Fitting a helical minibinder to RecX

A protein surface made largely of small residues poses a chemical problem: it has few large side chains to grip and few polar groups to pair with. The site considered here, on the regulatory protein RecX from a Prevotellaceae bacterium, was such a surface. It was mostly helical, with alanines and glycines set among a few larger nonpolar residues, alongside serines, arginines and a glutamate. A binder had to cover the nonpolar part while accommodating the nearby charges. All structures and binding effects described here came from computation, and none was measured.

Target sequence, possibly a single domain of the protein: MRELTEEQALAKAAALCSGSERCSAQILGKLAAWGISPAAAGRIVIRLRSERFVDDSRYCRAFCADKLRYNHWGRIKIRQALRMQGLEEEDIEQGLDSLDSQEYGQILNEVILQKDKTLHEADSYIRRQKLLRHAYSHGFEPELILKRVGDEE

Starting binder sequence, 66 residues: MSEVEKKIEEWLKSFEEEVERAYKTYLEKAKKGDAKEALKEFKATLKMIRLGFKVSVEFLLEKAEQ

In silico complex, binder last:
Amino acid sequence: MRELTEEQALAKAAALCSGSERCSAQILGKLAAWGISPAAAGRIVIRLRSERFVDDSRYCRAFCADKLRYNHWGRIKIRQALRMQGLEEEDIEQGLDSLDSQEYGQILNEVILQKDKTLHEADSYIRRQKLLRHAYSHGFEPELILKRVGDEE
Amino acid sequence: MSEVEKKIEEWLKSFEEEVERAYKTYLEKAKKGDAKEALKEFKATLKMIRLGFKVSVEFLLEKAEQ
């Protein structure tokens, strides 16, 4: 199999970025898999960033919005997923800060409501704990969940 | 494993060369123009050099374990 030149790899990586939003670490992973040295891969990604094919801040904003809207993930889960992808804390936090607070609260309410509809639990304390665990597993902050399920026992 | 270690050592040398080149570029740009912008570019370049090395080493080690 013929090895890709640096310019061929750049063109291939740019094509990937045109098809979907990618972060720097994702592109570097593809370049490594294609056999591109880290030095050449670094130069390629620097070029892609300068030409706006890759923008980690933009990626984080899109990721946060997508995961909230379509997967109903809260900030805790989104933050951890972005950290695992190798995103910098600054990019992660501005992405999380870009989420609309009213939309965030509405989706949390929907997560709680949909779970509540399926519960067959007569004990109000146990019912409340199940709702808390469910919303927390989606990555929502306990203090926000408690405001929505904070009924007396 | 010695073949993996040899590759990593080659990449360490390349990593050092890329950092030095980036620093020299920073020095030249800082002296000719806006030092604050030159520093910003240098920091961004360092982040990419570091991330590229990390990702490539992780890929190499994972592949070697398969």

The starting binder used two helices. On helix 1, W11 rested against the target's P38, while E18 lay against the target's A39 and formed a salt bridge with its R43. The binder's R21 also sat near R43, placing like charges close together. Helix 2 supplied T45, M48, L51, V55, S56 and F59, which ran across the target from I46 and R49, past L28 and P38, to A32 and A33. This binder served as the initial lead, and each design was made from the current lead and compared with it.

The binder with F59M was predicted to match the current lead. Toward the end of helix 2, phenylalanine had covered the target's A32 and A33. Methionine kept that coverage and also reached the target's G29. A flexible nonpolar chain evidently could stand in for the ring, but the added contact brought no clear benefit, and F59 was retained.

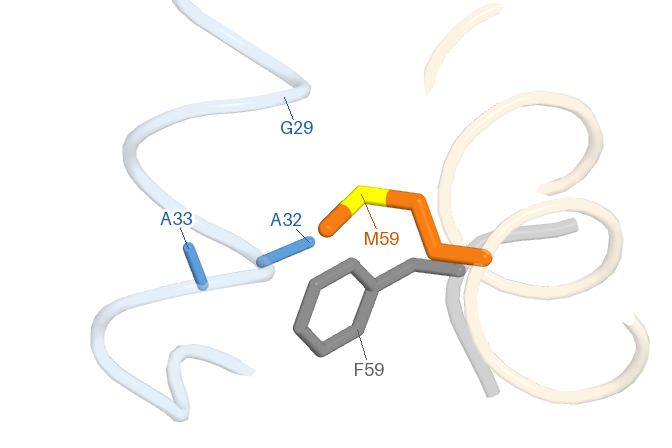
F59M beside the target's G29, A32 and A33, with the old side chain in gray, the new one in orange and target residues in blue. Only one of the repeated predictions is pictured each time, with dashes for its possible hydrogen bonds; the text goes by what most predictions agree on, which may be fewer bonds.

In silico, the F59V variant's affinity was on par with that of the current lead. The shorter valine still touched the target's A32 but no longer reached A33. Since neither extending nor trimming this contact made much difference, position 59 seemed to contribute little through nonpolar packing. The lead stayed as it was.

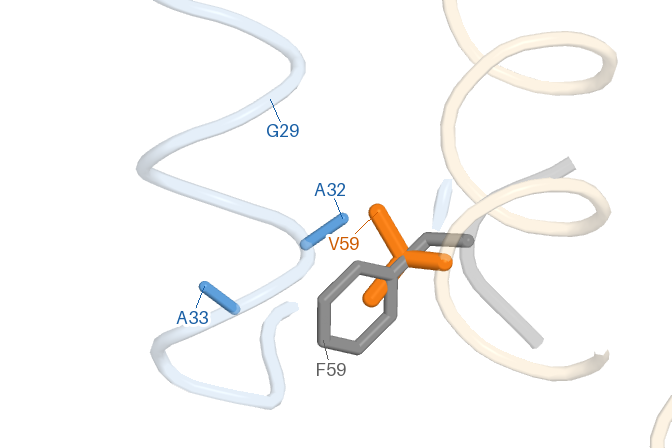
F59V near the target's G29, A32 and A33.

The predicted change in binding for M48D was a large decrease. On helix 2, methionine had lain against the target's S24, I46 and R49, whereas the aspartate variant could not be placed reliably on the target. An acid near R49 might look attractive, but an arginine side chain also has a hydrocarbon stem, and I46 offers nothing to a charge. Stripping water from a carboxylate in this setting was probably too costly. The mutation was dropped.

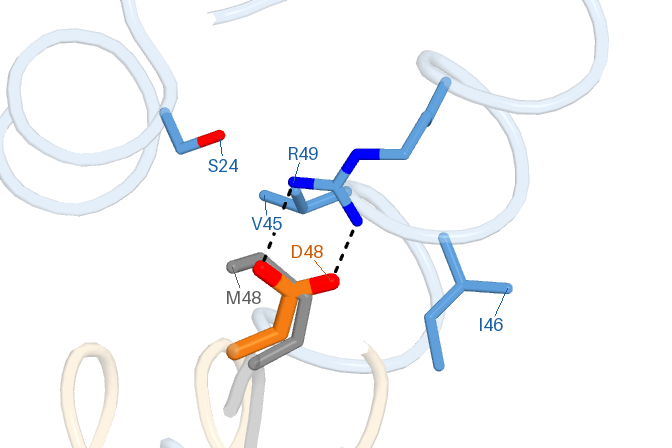
M48D with the target's S24, V45, I46 and R49.

Against the target, the E18V variant was predicted to perform far worse than the current lead. Glutamate had both touched the target's A39 and paired with its R43, and with valine no dependable binding arrangement emerged. Valine cannot form a salt bridge, so a likely explanation was the loss of the charge pair anchoring helix 1. E18 was kept.

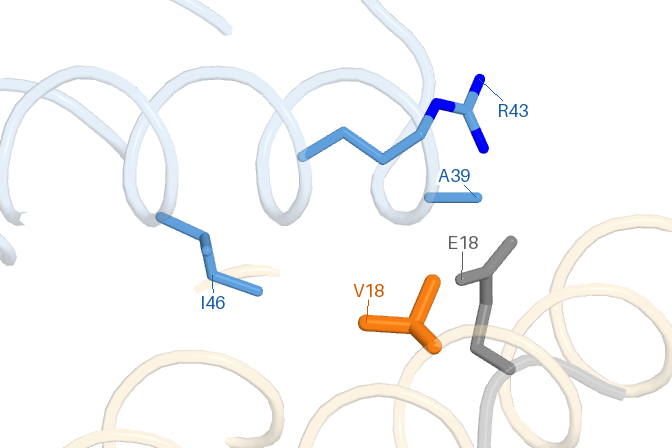
E18V near the target's A39, R43 and I46.

The binder with I49L was predicted to outbind the current lead. The binder's I49, on helix 2, had made no consistent contact with the target, while leucine just brushed the target's A39 and G42. Leucine branches farther from the backbone than isoleucine, which may have let it approach these small residues, and it is also more comfortable in a helix. Such light contacts alone did not fully explain the gain. This design became the current lead.

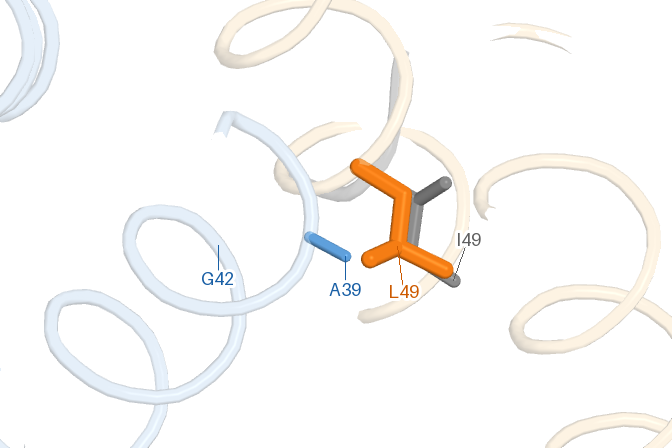
I49L facing the target's A39 and G42.

The computed affinity of the M48W variant declined relative to the current lead. In that lead, M48 touched the target's S24, V45, I46 and R49. Tryptophan kept all of these and added the target's L28, but the binder's L51 lost its contact with the target's A25. The large, rigid ring may have disturbed the seating of helix 2, so that touching more of the target did not mean fitting it better. The mutation was not kept.

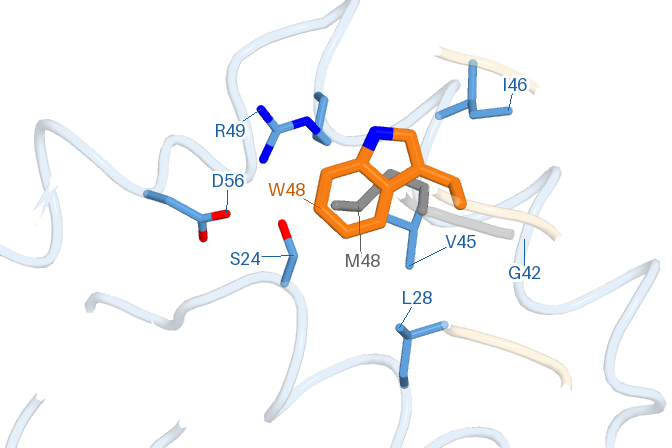
M48W among the target's S24, L28, V45, I46 and R49.

For E18R, F53I and F59S together, the predicted change in binding was a steep decrease. In the lead, E18 had paired with the target's R43, F53 had grazed its P38, and F59 had covered its A32 and A33. The variant had no trustworthy pose from which to read new contacts. Putting a positive charge opposite R43 was an obvious suspect, although the effects of the three mutations could not be separated. None was carried forward.

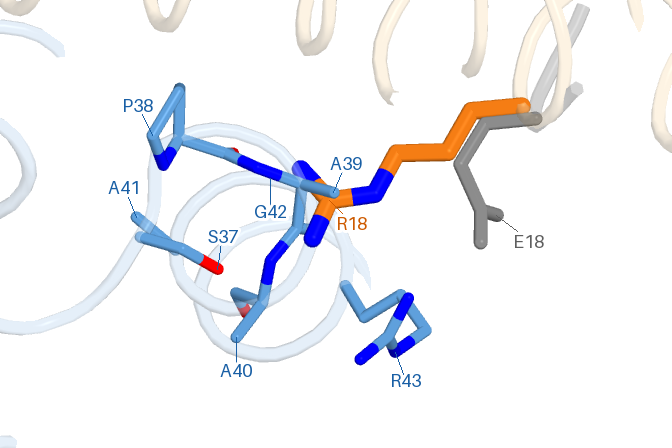
E18R, with the variant laid onto the earlier design's pose, near the target's P38, A39, G42 and R43.

The E18G variant performed far worse against the target than the current lead in the prediction, and its position on the target was uncertain. Glycine removed the side chain that had met the target's A39 and R43, and it also tends to loosen helices. Because valine had fared badly too, the missing glutamate was the simplest shared explanation. The lead was unchanged.

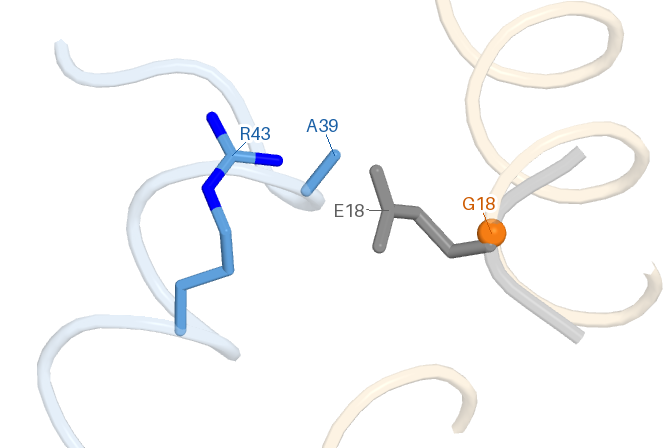
E18G opposite the target's A39 and R43.

The binder with M48N was predicted to underperform the current lead by a wide margin. Methionine's close contacts with the target's S24, V45, I46 and R49 all became faint, and asparagine only skimmed the target's L28 as well. A new contact between the binder's K47 and the target's E88 did not compensate. Asparagine is neutral, so charge alone could not account for the losses at position 48. More likely, a short polar side chain was a poor cover for this largely nonpolar patch. M48 stayed.

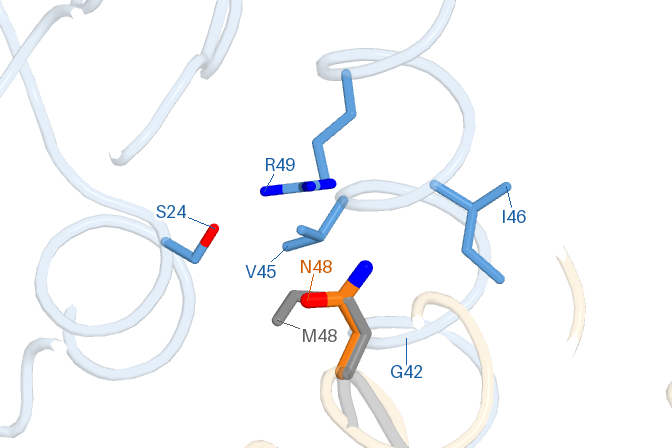
M48N with the target's S24, G42, V45, I46 and R49.

In silico, the E18P variant's affinity fell far below that of the current lead. The glutamate's contacts with the target's A39 and R43 again gave way to a complex that could not be modelled with confidence. Proline offers no charge to R43 and lacks the backbone NH needed for helical hydrogen bonding, so it may have bent helix 1 as well as removing the salt bridge. It was set aside.

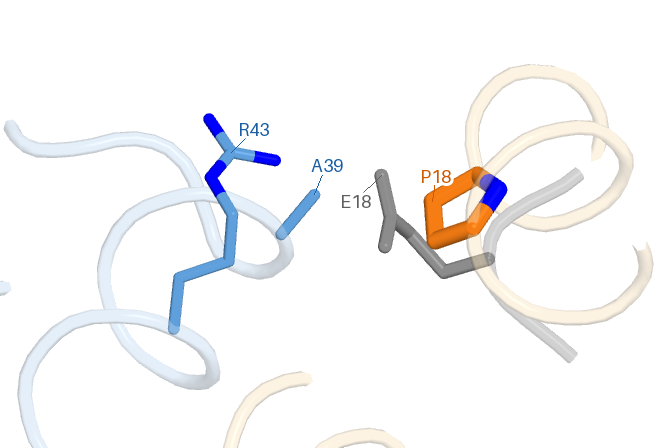
E18P beside the target's A39 and R43.

The predicted change in binding for M48I was an increase. Isoleucine gave up methionine's contact with the target's S24 but held on to V45, I46 and R49, and the binder's K47 gained a contact with the target's E88. That lysine contact had also appeared with asparagine, so it was unlikely to be the whole explanation. Isoleucine is compact, nonpolar and less flexible than methionine, and it plausibly fitted the patch without the bulk of tryptophan or the polarity of aspartate and asparagine. This design, carrying I49L and M48I, became the current lead.

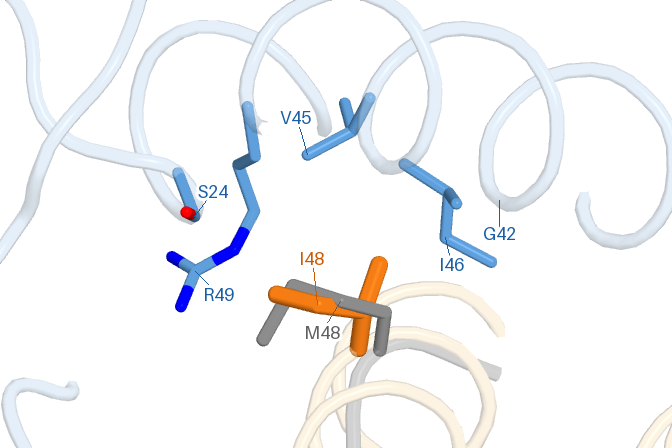
M48I against the target's V45, I46 and R49, with S24 and G42 also shown.

Against the target, the variant with E18H, L49F and L51A was predicted to do much worse than the current lead. Histidine replaced the salt bridge to the target's R43 with a hydrogen bond and lost the contact with A39. At binder position 49, leucine had lightly touched the target's G42 and I46, and phenylalanine pressed more closely on those and on A39. At position 51, leucine had covered the target's A25 and L28, while alanine only grazed L28. Weaker contacts at 18 and 51 may have outweighed the added packing, or the ring may itself have been too large. The combination could not settle this and was discarded.

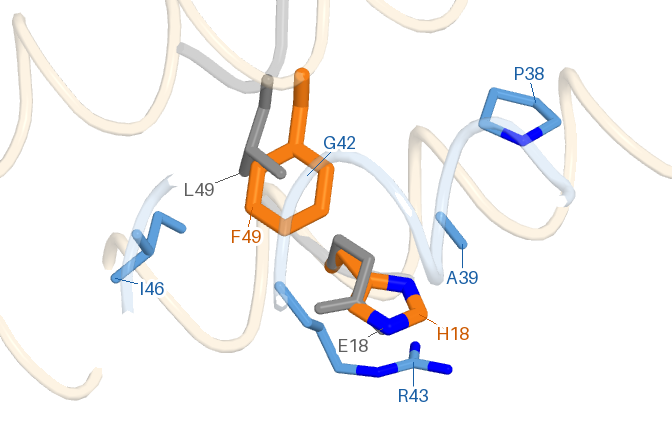
L49F and E18H near the target's A39, G42, R43 and I46.

The binder with T45N, G52A and F59R was predicted to outbind the current lead. All three mutations lay on helix 2. Asparagine kept threonine's contact with the target's I46, and arginine lay across the target's A32 and A33 as phenylalanine had, presumably using its hydrocarbon stem. The clearest difference was at position 52, where glycine had hardly reached the target's L28 and P38 and alanine sat against both. A methyl group can fill a small gap and stabilize a helix, which made G52A a plausible contributor, but no design tested it alone. All three passed into the new lead.

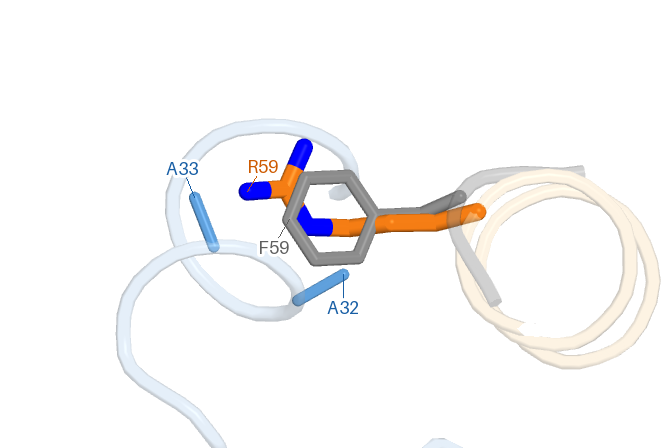
F59R alongside the target's A32 and A33.

The modelled affinity of the F53L variant was level with that of the current lead. Phenylalanine had made only glancing contact with the target's P38, and leucine did the same. This helix 2 position appeared to lie at the margin of the interface, where either nonpolar side chain would serve. F53 remained.

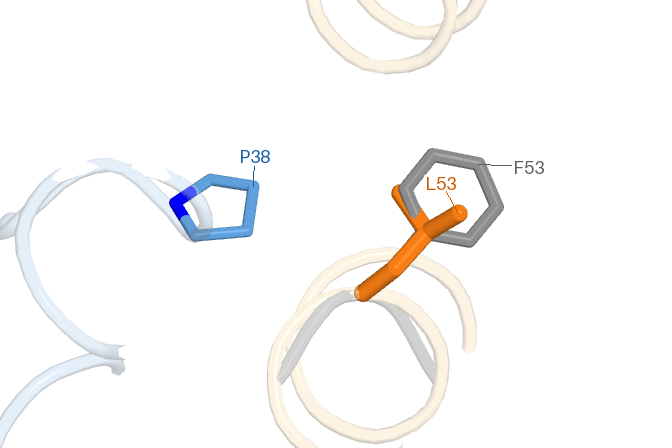
F53L near the target's P38.

For S14I, the computed change in binding was a large decrease. On helix 1, serine had only brushed the target's A39, whereas isoleucine made firm contact with it. The contacts therefore did not explain the loss. One possibility was that a bulky branched residue, one turn from the binder's E18, crowded the approach of helix 1. The serine was kept.

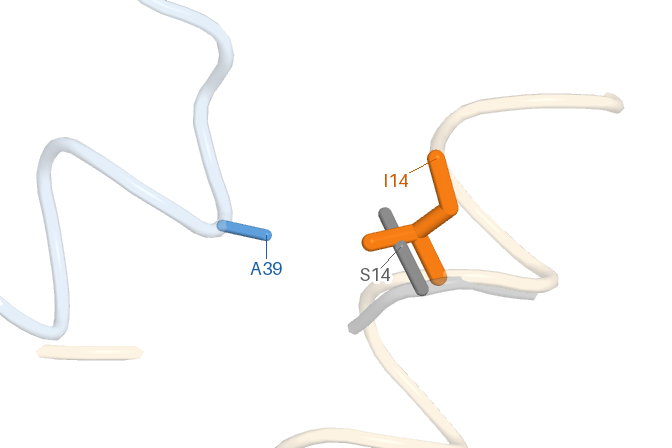
S14I next to the target's A39.

Against the target, the L49M variant was predicted to perform on par with the current lead. By this stage the binder's L49 rested against the target's G42 and I46, and methionine retained only I46. The position seemed to accept another nonpolar chain of similar size, even without the G42 contact. The lead kept leucine.

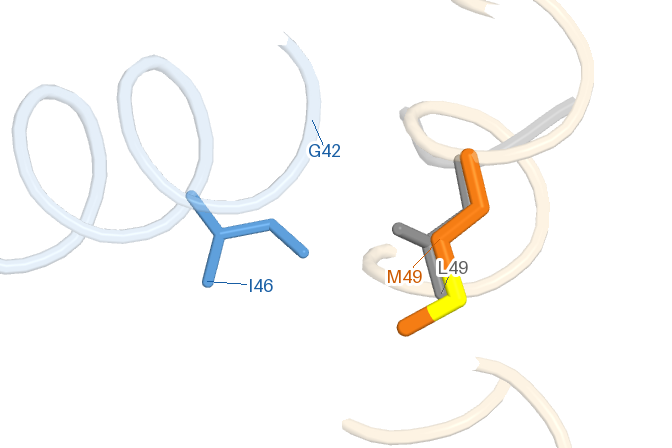
L49M with the target's G42 and I46.

The binder with E18D, R21Y and A52T was predicted to fall far short of the current lead. In the lead, E18 met the target's A39 and R43, R21 sat near R43, and A52 fitted against the target's L28 and P38. The variant could not be positioned with any assurance. Aspartate preserved the negative charge but may have been too short for the salt bridge, and threonine may have overfilled the space that alanine occupied. Any benefit from removing the like charge at position 21 could not be judged in this company. None of the three was adopted.

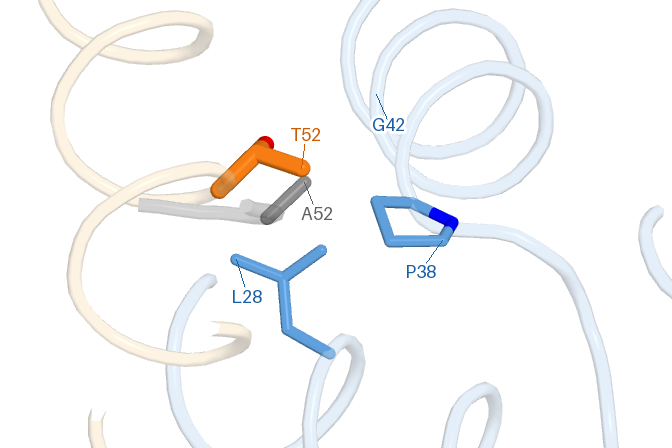
A52T near the target's L28, P38 and G42.

In silico, the L51Y variant's affinity was about equal to that of the current lead. Leucine had touched the target's S24, A25 and L28, and tyrosine kept A25 and L28. Nearby, the binder's I48 gained a contact with L28, while its A52 and V55 lost theirs. The ring seemed to redistribute the packing around L28 without a net gain, and L51 was retained.

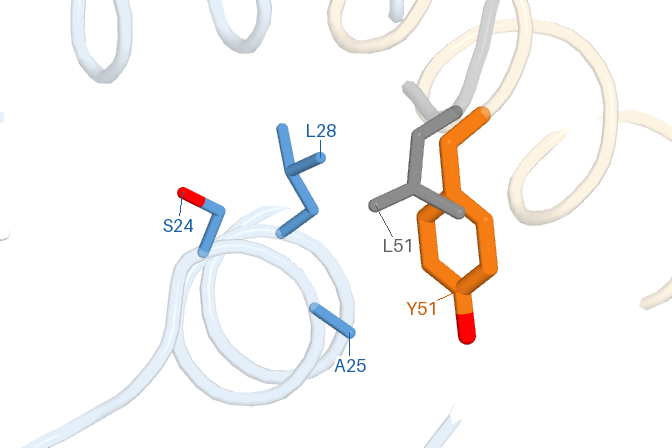
L51Y with the target's S24, A25 and L28.

For V55I, the predicted change in binding was essentially none. On helix 2, valine and isoleucine each lay against the target's L28. The additional carbon found no new partner, which was consistent with valine already being large enough. The lead stayed as it was.

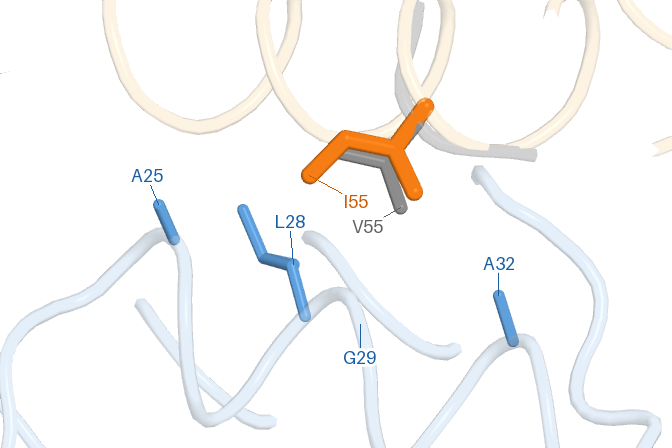
V55I beside the target's L28, with A25, G29 and A32 also shown.

The best design overall thus carried T45N, M48I, I49L, G52A and F59R, all on helix 2. It was predicted to bind far better than the starting binder, and its interface was modelled with confidence.

Final binder sequence: MSEVEKKIEEWLKSFEEEVERAYKTYLEKAKKGDAKEALKEFKANLKILRLAFKVSVERLLEKAEQ

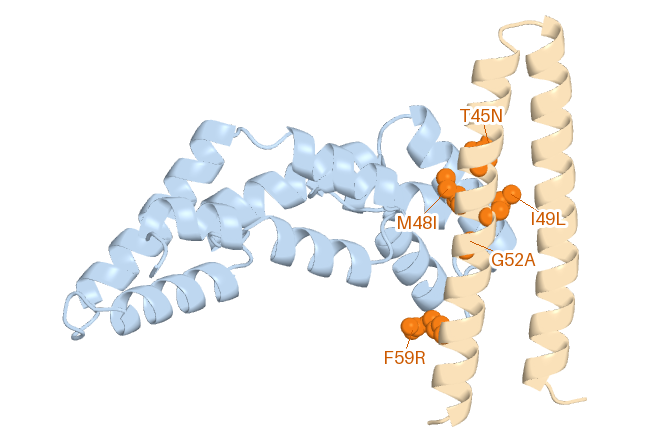
The whole final complex, with the target in pale blue, the binder in pale orange and the side chains that differ from the start as orange spheres.

Taken together, the predictions favored a charge pair on helix 1 beside a closely fitted, mostly nonpolar face on helix 2. They favored glutamate at binder position 18, opposite the target's R43, since every design that replaced it fared far worse, although arginine, histidine and aspartate were tried only in combinations. At position 48 they favored a medium-sized nonpolar side chain against the target's V45, I46 and R49, with isoleucine the best tested. Leucine or methionine suited binder position 49, near the target's I46. Alanine at 52 fitted against the target's L28 and P38, though its benefit was never separated from those of N45 and R59. The binder's W11 and S56 also met P38 in both the starting and final designs, but were never varied.

Other binder positions were more permissive. Leucine or tyrosine at 51 and valine or isoleucine at 55 covered the target's L28 with similar predicted results, position 53 accepted phenylalanine or leucine, and position 59 accommodated quite different side chains near the target's A32 and A33. The predictions argued against losing the glutamate at 18, placing a short polar residue or a large ring at 48, and exchanging the small serine at 14 for a bulky isoleucine. On this shallow surface, they favored side chains of the right size and chemistry over those that simply touched more of the target.